Q: The target is the ACT domain-containing protein from Spirosomataceae: MYEQPQPDLPTLPSWQTVFQITGFDRLNFVGDVTNAIPQDEHCRILNLSFEADGVRAFGHLTVQTNDQQHFLLITRRLQSVKGLVSITQIN
The starting antibody Fv, numbered straight through each chain, with HC the heavy and LC the light: VH: QVQLQQSGAELVRPGTSVKVSCKASGYSSTSSTIQWIKQRPGQGLEWIGVIDIDSGITDYNANFKGKATLTADKSSSIVYMQLSSLTSDDSAVYFCARAIMTPNTAKYYWGQGTTLTVSS VL: DVVMTQTPLSLPVSLGDQASISCSSSQSLLHTNGNNMLHWYLQKPGQSPKLLIYKASNRASGVPDRFSGSGSGTYFTLKISRVEAEDLGVYFCSQQLQLPLTFGGGTKLEIK

Computed backbone of the complex, before any changes:
Amino acid sequence: MYEQPQPDLPTLPSWQTVFQITGFDRLNFVGDVTNAIPQDEHCRILNLSFEADGVRAFGHLTVQTNDQQHFLLITRRLQSVKGLVSITQIN
Amino acid sequence: QVQLQQSGAELVRPGTSVKVSCKASGYSSTSSTIQWIKQRPGQGLEWIGVIDIDSGITDYNANFKGKATLTADKSSSIVYMQLSSLTSDDSAVYFCARAIMTPNTAKYYWGQGTTLTVSS
Amino acid sequence: DVVMTQTPLSLPVSLGDQASISCSSSQSLLHTNGNNMLHWYLQKPGQSPKLLIYKASNRASGVPDRFSGSGSGTYFTLKISRVEAEDLGVYFCSQQLQLPLTFGGGTKLEIK
């Protein structure tokens, strides 16, 4: 018997992830980045800072998640944004 | 207690579709993702995909794109997996699972499995 | 995709023996937060997998201390210091560093 019933915690610890993101400067690139983050109680955008020069868009996105699985889901969605060149977790 | 209850065994013909359910019960405000895993007889585990119940957002293993479709009914906390164009390769036990992995805890809740047999 | 390779495929033992199972990954499983996102499961016949070890070396609740995990990066080991009958079954390693989640091919622990 290696698994036993356990009480659920009412609140789980959360953590912050800072993504450094580079993409092509195109209509709605930053909007598509923000739309990759689910709108629910498990994921929040804490900070968004992007610059663009007509060729490239780059910046940082800070998200707060409350478990690894949500982190993985948003990471995969960010990787699928059209025009993405690179994404790196820097913290 | 969080529990995952899956729908019962299915015996179906090739070329048809099937929809399997997974109901989450118990305290659920801490995580809303449900994963699906396939296990063919005597073989290992394959990850099919994940759905966030609250948002409906999904991701799929490339091997299951076009084969599996995940949906959720947020109000009832039921997740569905539809498998289409069934072949004998789809015969397997299918598990739903909820994994909560934080810096300090790991809790894993697996459904009992749903056996799918695709037979002519 | 991260490829997980697990050895041996079958591990026959006598009760009371030490057992050792290896798992390697095609890329490092070390998360930037310092954790190795490698987990071990035991699946007994007719049952769902059960978590044994998470993040390479942490025992899940209720798992006896005869189970230990070690390793980092791309190579990991699960050890059972004294095999008991209840330990028999198929062991899987898995990675949770990136999607798709992937699993080792399994190791069947069985009596000689």
């Amino acid at each position: 018997m290696y698994e036993q019933p356990q009480p659920d915690l009412p609140t789980l610890p959360s953590w912050q992830t800072v993504f450094q993101i580079t993409g092509f400067d195109r209509l709605n690139f930053v909007g598509d980045v923000t739309n990759a983050i689910p709108q629910d109680e498990h994921c929040r955008i804490l900070n968004l800072s992007f610059e663009a020069d007509g060729v490239r868009a780059f910046g940082h996105l800070t998200v707060q998640t409350n478990d690894q699985q949500h982190f993985l889901l948003i990471t995969r969605r960010l990787q699928s944004v059209k025009g993405l060149v690179s994404i790196t977790q820097i913290n | 207690q969080v529990q995952l209850q899956q729908s019962g065994a299915e015996l179906v013909r090739p070329g048809t579709s099937v929809k399997v359910s997974c109901k989450a019960s118990g305290y659920s405000s801490t995580s809303s993702t449900i994963q699906w895993i396939k296990q063919r007889p005597g073989q290992g585990l394959e990850w099919i995909g994940v759905i966030d119940i609250d948002s409906g957002i999904t991701d799929y293993n490339a091997n299951f794109k076009g084969k599996a479709t995940l949906t959720a009914d947020k109000s009832s906390s039921i997740v569905y997996m539809q498998l289409s164009s069934l072949t004998s390769d789809d015969s397997a036990v299918y598990f739903c699972a909820r994994a909560i992995m934080t810096p300090n805890t790991a809790k894993y809740y697996w459904g009992q499995g749903t056996t799918l047999t695709v037979s002519s | 995709d991260v490829v997980m390779t697990q050895t041996p495929l079958s591990l026959p033992v006598s009760l009371g023996d030490q057992a050792s199972i290896s798992c390697s990954s095609s890329q490092s499983l070390l998360h930037t937060n310092g954790n190795n996102m490698l987990h071990w499961y035991l699946q007994k016949p007719g049952q769902s997998p059960k978590l044994l070890i998470y993040k390479a070396s942490n025992r899940a609740s209720g798992v006896p201390d005869r189970f230990s995990g070690s390793g980092s990066g791309t190579y990991f080991t699960l050890k059972i210091s004294r095999v008991e009958a209840e330990d028999l079954g198929v062991y899987f390693c898995s990675q949770q560093l990136q999607l798709p989640l992937t699993f080792g091919g399994g190791t069947k622990l069985e009596i000689k």
All structures and binding results discussed here are computed by a model; none has been measured. Step 1 makes two mutations, HC p.Lys107Leu in CDR-H3 and LC p.Gln98Tyr in CDR-L3. Is binding to the target worse or better with them?

A: Worse, by prediction, so the starting design remains the current lead. HC swaps a positive charge for a greasy side chain, and LC swaps a polar amide for a larger aromatic ring. The model can't place either the lead or this variant on the target with confidence, so there are no reliable contacts, old or new, to explain the drop.

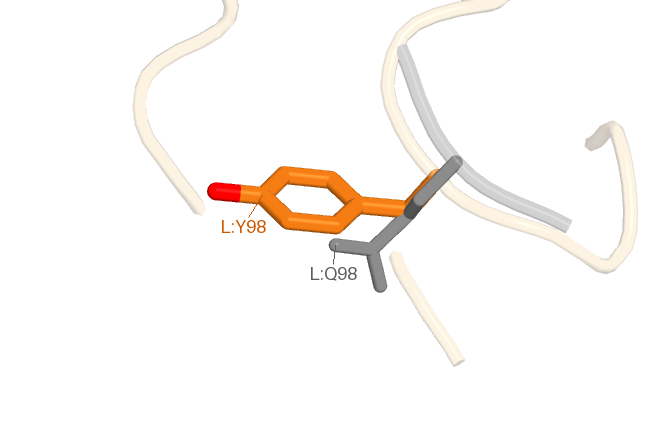
LC p.Gln98Tyr in close-up, with the old side chain gray and the new one orange; no target residue, which would be blue, is close enough to be drawn. Each close-up shows one of several predicted models, with close polar atoms joined by dashes; the text counts only contacts that most of the models share.

Q: Step 2 changes two other heavy-chain loops: HC p.Gln35Tyr in CDR-H1 and HC p.Ile57Glu in CDR-H2. Categorise the pair: affinity-enhancing, affinity-reducing, or affinity-neutral.

A: Affinity-reducing, as modelled, and neither mutation is kept. Position 35 trades an amide for a bulky phenol, while position 57 trades a nonpolar side chain for a negative charge. Both designs still lack a dependable pose, so what these residues do at the interface, and which one hurts, stays open.

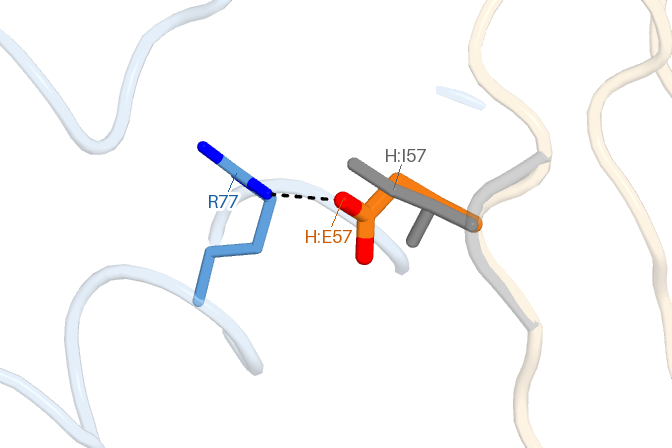
HC p.Ile57Glu in close-up, with Arg77 of the target.

Q: Step 3 combines four mutations: HC p.Ser29Lys in CDR-H1, HC p.Asp54Glu in CDR-H2, HC p.Met101Thr in CDR-H3 and LC p.Ser61Leu in CDR-L2. Claim: this variant is a better binder than the current lead. Agree or disagree?

A: Disagree; it is predicted to bind worse, and the lead stands. The four changes are very different: an added positive charge, an acid lengthened by one carbon, a nonpolar side chain made smaller and more polar, and a small polar one made greasy. With no trustworthy placement before or after, the result can't be divided among them.

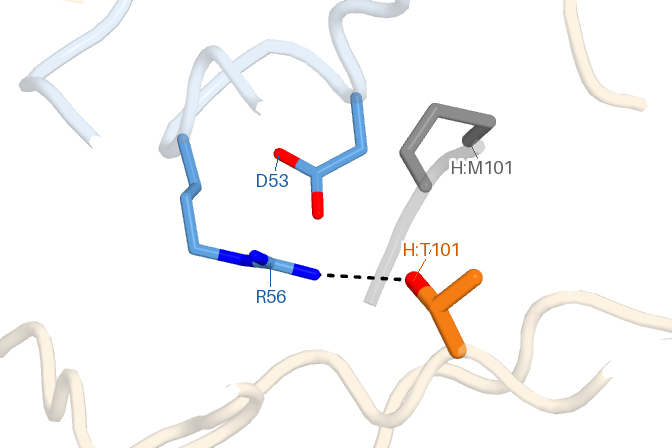
HC p.Met101Thr in close-up, with Asp53 and Arg56 of the target.

Q: Step 4 tries HC p.Ser55Leu in CDR-H2 with HC p.Ala99Arg in CDR-H3. Do they make this binder stickier to the target?

A: No, less sticky, according to the model, so both are dropped. Leucine puts a nonpolar side chain where a small polar one was, and arginine replaces a tiny side chain with a long, charged one. Neither design has a pose firm enough to show what those side chains meet, so the cause is unknown.

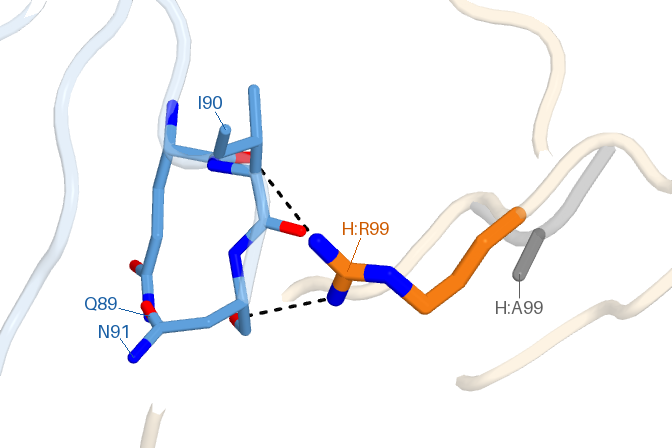
HC p.Ala99Arg in close-up, with Gln89, Ile90 and Asn91 of the target.

Q: Step 5 returns to two positions with new side chains: HC p.Ser29Val in CDR-H1 and HC p.Ile57Val in CDR-H2. Are they harmful or helpful?

A: Harmful, apparently: predicted binding is worse, and the starting design is still the lead. Ser29 loses its hydroxyl, while Ile57 stays nonpolar and becomes slightly smaller. The second is a mild change, but that doesn't clear it of blame, because the two were made together and the model settles on no pose for either design.

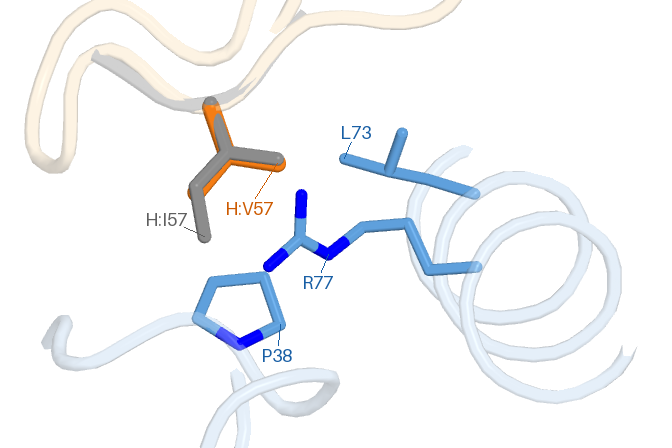
HC p.Ile57Val in close-up, with Pro38, Leu73 and Arg77 of the target.

Q: Step 6 makes HC p.Thr33Leu in CDR-H1, HC p.Ile57Tyr in CDR-H2, LC p.Thr32Phe in CDR-L1 and LC p.Gln96Asn in CDR-L3. Is binding to the target worse or better with them?

A: Better, by prediction, and all four carry forward into the new current lead. The model now has a confident pose. HC Leu33 lies against the target's Gln69 and His70, and HC Tyr57 both touches and hydrogen-bonds Arg77. LC Phe32 covers Phe71 and Gln89, while the backbone of LC Asn96 hydrogen-bonds Gln68. The larger nonpolar and aromatic side chains probably help by adding contact area, but the step can't say which mutation matters most.

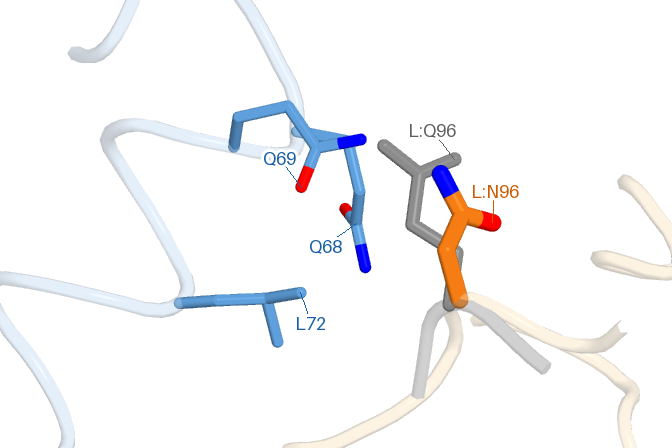
LC p.Gln96Asn in close-up, with Gln68, Gln69 and Leu72 of the target.

Q: Step 7 makes two light-chain mutations on that lead: LC p.Phe32Tyr in CDR-L1 and LC p.Leu99Met in CDR-L3. Categorise them: affinity-enhancing, affinity-reducing, or affinity-neutral.

A: Affinity-reducing, and by a large predicted margin; Phe32 and Leu99 stay. In the lead, LC Phe32 rests on the target's Phe71 and Gln89. LC Leu99 sits against Leu72 and Arg76, and its backbone hydrogen-bonds Arg76. The variant has no confident pose, so none of these contacts can be counted on. Both swaps look conservative, and the contacts don't show which one does the damage.

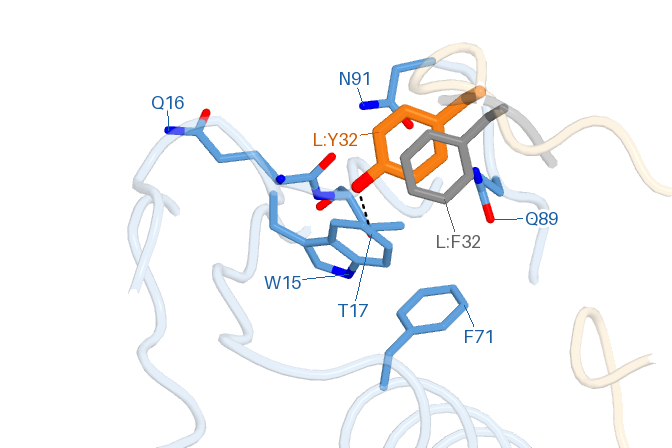
LC p.Phe32Tyr in close-up, with Trp15, Gln16, Thr17, Phe71, Gln89 and Asn91 of the target.

Q: Step 8 changes one residue in each heavy-chain loop: HC p.Ser31Thr in CDR-H1, HC p.Asp59Gly in CDR-H2 and HC p.Met101Ile in CDR-H3. Claim: the variant is a better binder than the current lead. Agree or disagree?

A: Disagree; it is predicted to bind far worse, and the lead is unchanged. HC Ser31 makes only marginal contact with the target's His42 and His70. HC Asp59 forms a salt bridge with Arg76, and HC Met101 pairs backbone to backbone with Gln68. The confident pose is gone in the variant. Glycine has no side chain to pair with Arg76, which may explain part of the loss, though three changes came together.

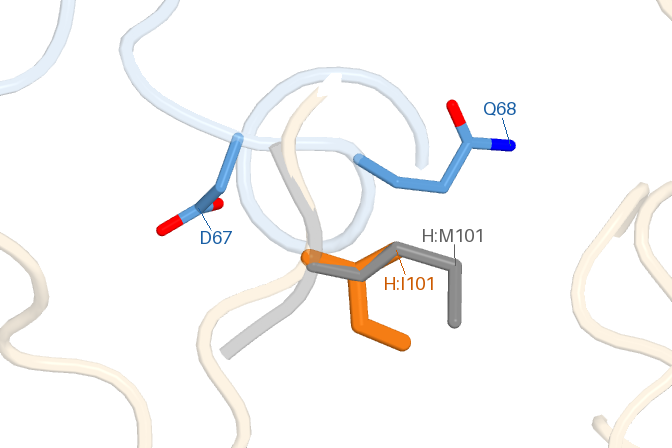
HC p.Met101Ile in close-up, with Asp67 and Gln68 of the target.

Q: Step 9 puts in two lysines and a serine: HC p.Met101Lys and HC p.Pro103Lys, both in CDR-H3, and LC p.Phe32Ser in CDR-L1. Do they make this binder stickier to the target?

A: No, far less sticky, in the model's estimate, and none is kept. Before the change, HC Pro103 nestles against the target's Pro13, Ser14 and Trp15, HC Met101 holds its backbone bond to Gln68, and LC Phe32 covers Phe71 and Gln89. Afterwards no contact is placed reliably. A charged lysine is probably a poor match for the largely nonpolar patch under Pro103, but the step doesn't isolate that effect.

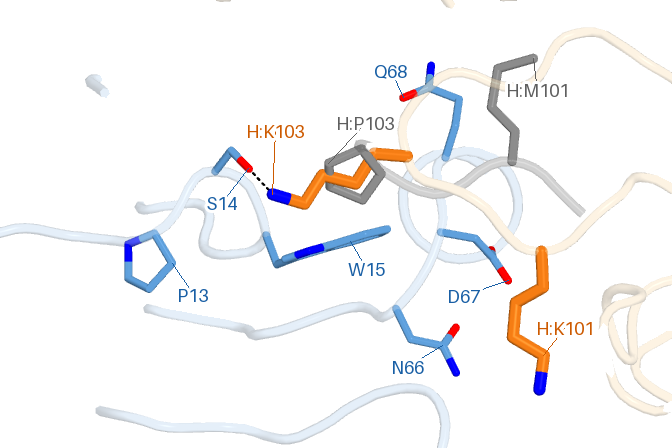
HC p.Pro103Lys and HC p.Met101Lys in close-up, with Pro13, Ser14, Trp15, Asn66, Asp67 and Gln68 of the target.

Q: Step 10 pairs HC p.Ser32Arg in CDR-H1 with HC p.Asp59Glu in CDR-H2. Are they harmful or helpful?

A: Helpful, apparently, with a large predicted gain; both join the current lead. HC Ser32 had a hydrogen bond to the target's His70, whereas Arg32 finds no steady partner. HC Glu59 keeps the salt bridge to Arg76 and also touches Leu73, plausibly because its side chain is longer. Nearby, HC Ser29 gains hydrogen bonds to Glu41 and His42, and the backbone of HC Thr30 gains one to Glu41. LC His31 loses its bond to Gln68, and LC Phe32 its contact with Phe71. The credit can't be split between the two mutations.

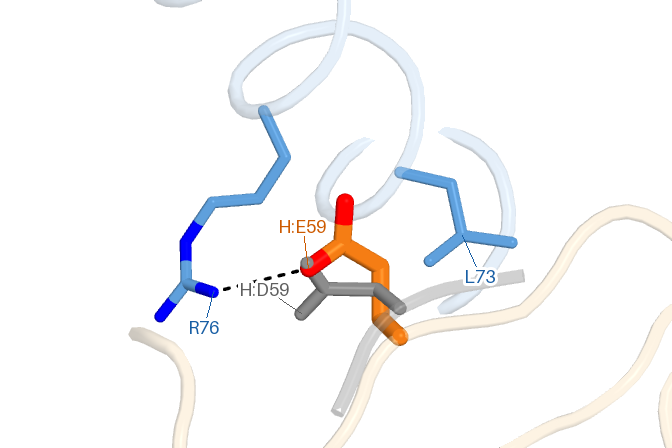
HC p.Asp59Glu in close-up, with Leu73 and Arg76 of the target.

Q: Step 11 makes HC p.Asn104Met in CDR-H3 and three mutations in CDR-L1: LC p.His31Val, LC p.Phe32Leu and LC p.Met37Gln. Is binding to the target worse or better with them?

A: Far worse, by prediction, so the lead keeps its residues. HC Met104 still touches the target's Pro13, as Asn104 did. LC Val31 loses His31's faint contacts with Trp15, Gln68 and Phe71. LC Leu32 exchanges Gln89 for Ile90 while keeping Asn91, and LC Gln37 only grazes Gln68, where Met37 sat firmly. The hydrogen bonds from HC Ser29 and Thr30 also vanish. Weaker light-chain contact may contribute, but no single mutation can be blamed.

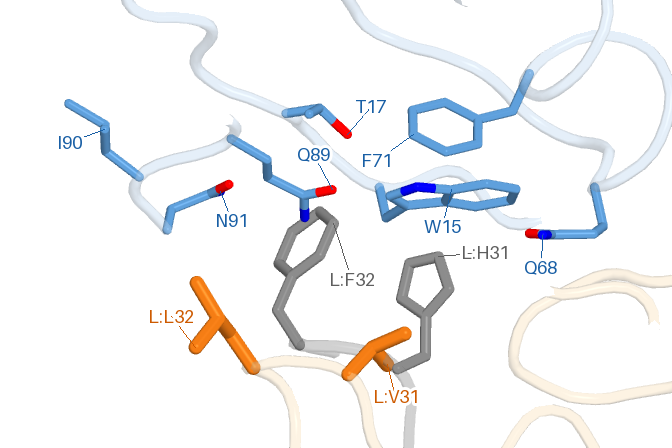
LC p.Phe32Leu and LC p.His31Val in close-up, with Trp15, Thr17, Gln68, Phe71, Gln89, Ile90 and Asn91 of the target.

Q: Step 12 spreads out: HC p.Thr30Asn in CDR-H1, HC p.Pro103His in CDR-H3, and LC p.Gln98His and LC p.Leu101Ser in CDR-L3. Categorise them: affinity-enhancing, affinity-reducing, or affinity-neutral.

A: Affinity-reducing, strongly so in the prediction, and all four are discarded. The lead has HC Thr30 touching and hydrogen-bonding the target's Glu41, and HC Pro103 against Pro13, Ser14 and Trp15. LC Gln98 and Leu101 contribute only light touches around Leu72, with Leu101 also near Gln69. The variant loses its confident pose. Pro103 has the broadest contact of the four, yet the step can't prove that its loss is decisive.

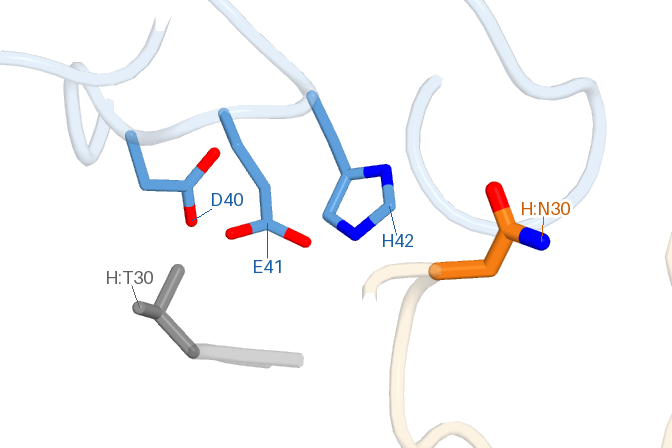
HC p.Thr30Asn in close-up, laid onto the earlier design's pose, with Asp40, Glu41 and His42 of the target.

Q: Step 13 makes HC p.Ser29Ile in CDR-H1 and LC p.Leu99Thr in CDR-L3. Claim: this variant is a better binder than the current lead. Agree or disagree?

A: Disagree; it is predicted to bind far worse, and the lead holds. HC Ser29 hydrogen-bonds the target's Glu41 and His42, which isoleucine's side chain can't do. LC Leu99 lies on Leu72 and Arg76, where threonine offers a smaller, more polar surface. Either loss could matter, but the variant has no dependable pose to separate them.

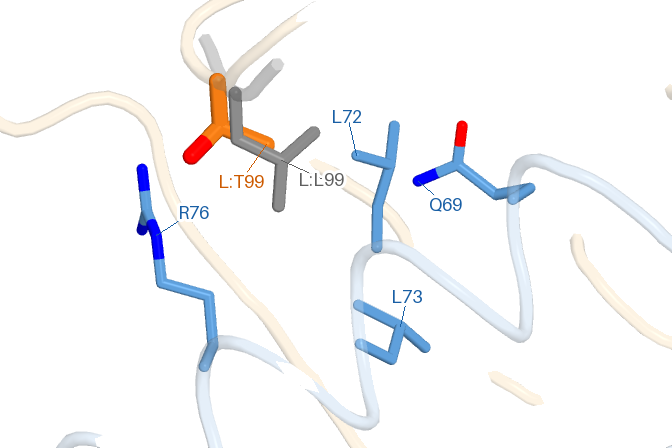
LC p.Leu99Thr in close-up, laid onto the earlier design's pose, with Gln69, Leu72, Leu73 and Arg76 of the target.

Q: Step 14 makes HC p.Ile100Met and HC p.Asn104Asp in CDR-H3, with LC p.His31Asp in CDR-L1. Do they make this binder stickier to the target?

A: Yes, stickier, the model predicts, and all three enter the current lead. HC Ile100 barely met the target's Asp67; Met100 reaches Leu12, His42 and Asp67, perhaps because it is longer. HC Asp104 keeps the contact with Pro13, while LC Asp31 has no steady contact. HC Arg32 now forms a salt bridge with Glu41, but the hydrogen bonds from HC Ser29 and Thr30 disappear. Those bonds are therefore not essential to a better prediction.

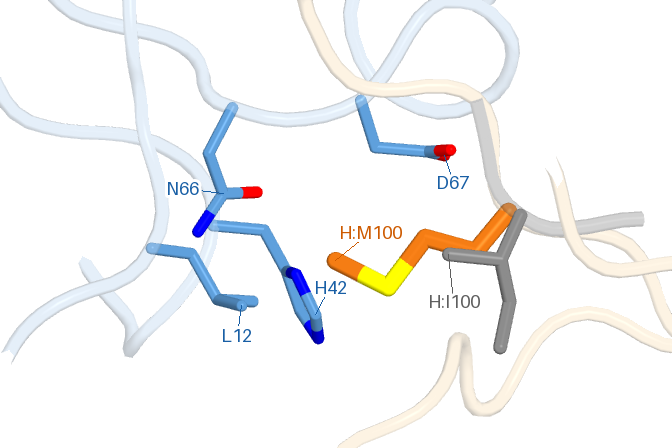
HC p.Ile100Met in close-up, with Leu12, His42, Asn66 and Asp67 of the target.

Q: Step 15 makes two small changes: HC p.Ala99Gly in CDR-H3 and LC p.Asn58Thr in CDR-L2. Are they harmful or helpful?

A: Helpful, apparently: predicted binding improves, and both are carried forward. The contacts don't explain why. HC Gly99 has the same slight touch on the target's Asp67 as Ala99 had, and LC position 58 has no steady contact before or after. The pose even loses the HC Arg32 salt bridge to Glu41 and HC Met101's packing against Gln68.

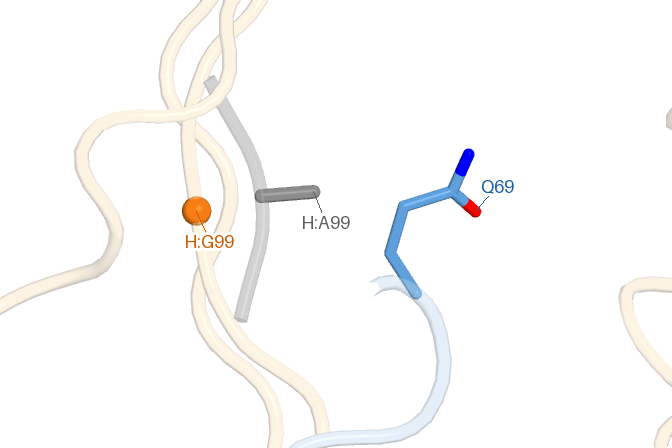
HC p.Ala99Gly in close-up, with Gln69 of the target.

Q: Step 16 tests HC p.Leu33Lys in CDR-H1 with LC p.Phe32Trp in CDR-L1. Is binding to the target worse or better with them?

A: Far worse, by prediction, and the lead keeps both residues. HC Leu33 lies against the target's Gln69, His70 and Leu73, and LC Phe32 against Gln89 and Asn91. The variant has no confident pose. Lysine's charge probably suits the spot beside Leu73 poorly, but the larger tryptophan changed at the same time, so its share is unknown.

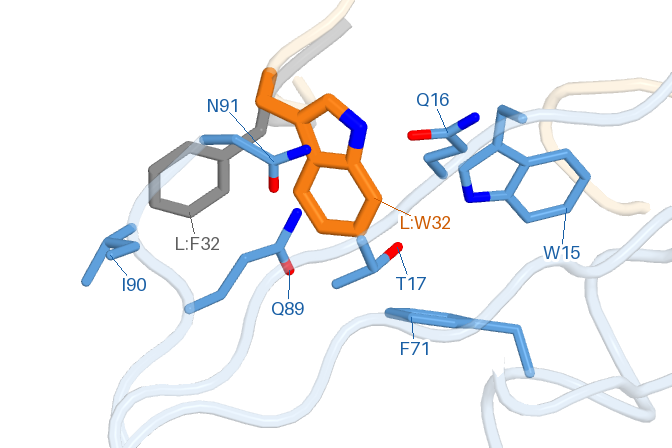
LC p.Phe32Trp in close-up, laid onto the earlier design's pose, with Trp15, Gln16, Thr17, Phe71, Gln89, Ile90 and Asn91 of the target.

Q: Step 17 trims two side chains: HC p.Leu33Ala in CDR-H1 and HC p.Tyr57Val in CDR-H2. Categorise them: affinity-enhancing, affinity-reducing, or affinity-neutral.

A: Affinity-reducing, with a large predicted drop, so neither is kept. HC Ala33 only brushes the target's Gln69 and no longer reaches His70 or Leu73, as expected from a much shorter side chain. HC Val57 still touches Leu73 and Arg77, as Tyr57 did. HC Gln35 also loses its packing on Gln69, and HC Met100 its contacts with His42 and Asn66. The lost contacts point towards position 33, without clearing position 57.

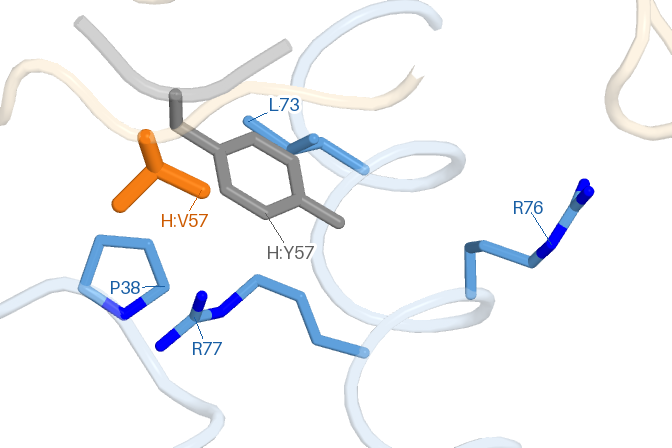
HC p.Tyr57Val in close-up, with Pro38, Leu73, Arg76 and Arg77 of the target.

Q: Which design is the overall best?

A: The one from step 15, predicted to bind far better than the start: VH: QVQLQQSGAELVRPGTSVKVSCKASGYSSTSRLIQWIKQRPGQGLEWIGVIDIDSGYTEYNANFKGKATLTADKSSSIVYMQLSSLTSDDSAVYFCARGMMTPDTAKYYWGQGTTLTVSS VL: DVVMTQTPLSLPVSLGDQASISCSSSQSLLDFNGNNMLHWYLQKPGQSPKLLIYKASTRASGVPDRFSGSGSGTYFTLKISRVEAEDLGVYFCSQNLQLPLTFGGGTKLEIK

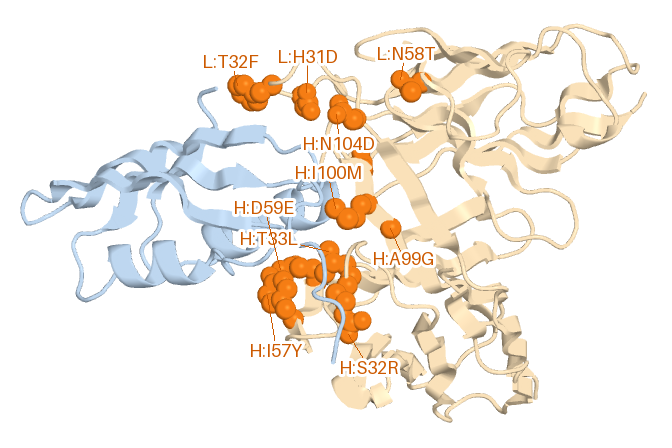
The whole final complex, with the target pale blue, the binder pale orange, and the side chains that differ from the start as orange spheres.

Q: What does this target want from a binder?

A: The predictions favor a nonpolar side chain of leucine's size at HC 33, against Gln69, His70 and Leu73, and an acid at HC 59 to pair with Arg76, with glutamate in the best design. They favor tyrosine at HC 57, near Leu73 and Arg77, methionine at HC 100, and proline at HC 103 against Pro13, Ser14 and Trp15. HC Met101 and LC Asn96 supply backbone hydrogen bonds to Gln68. On the light chain, Phe32 and Leu99 are the residues to keep: every replacement tried at either falls far behind, even similar ones, though always alongside other mutations.

What to avoid, on the same evidence, is lysine at HC 33, 101 or 103, loss of the acid at HC 59, and a shrunken side chain at HC 33. At HC 99, small glycine fares better than arginine. Because every step combined mutations, these are leads to test singly, not settled rules.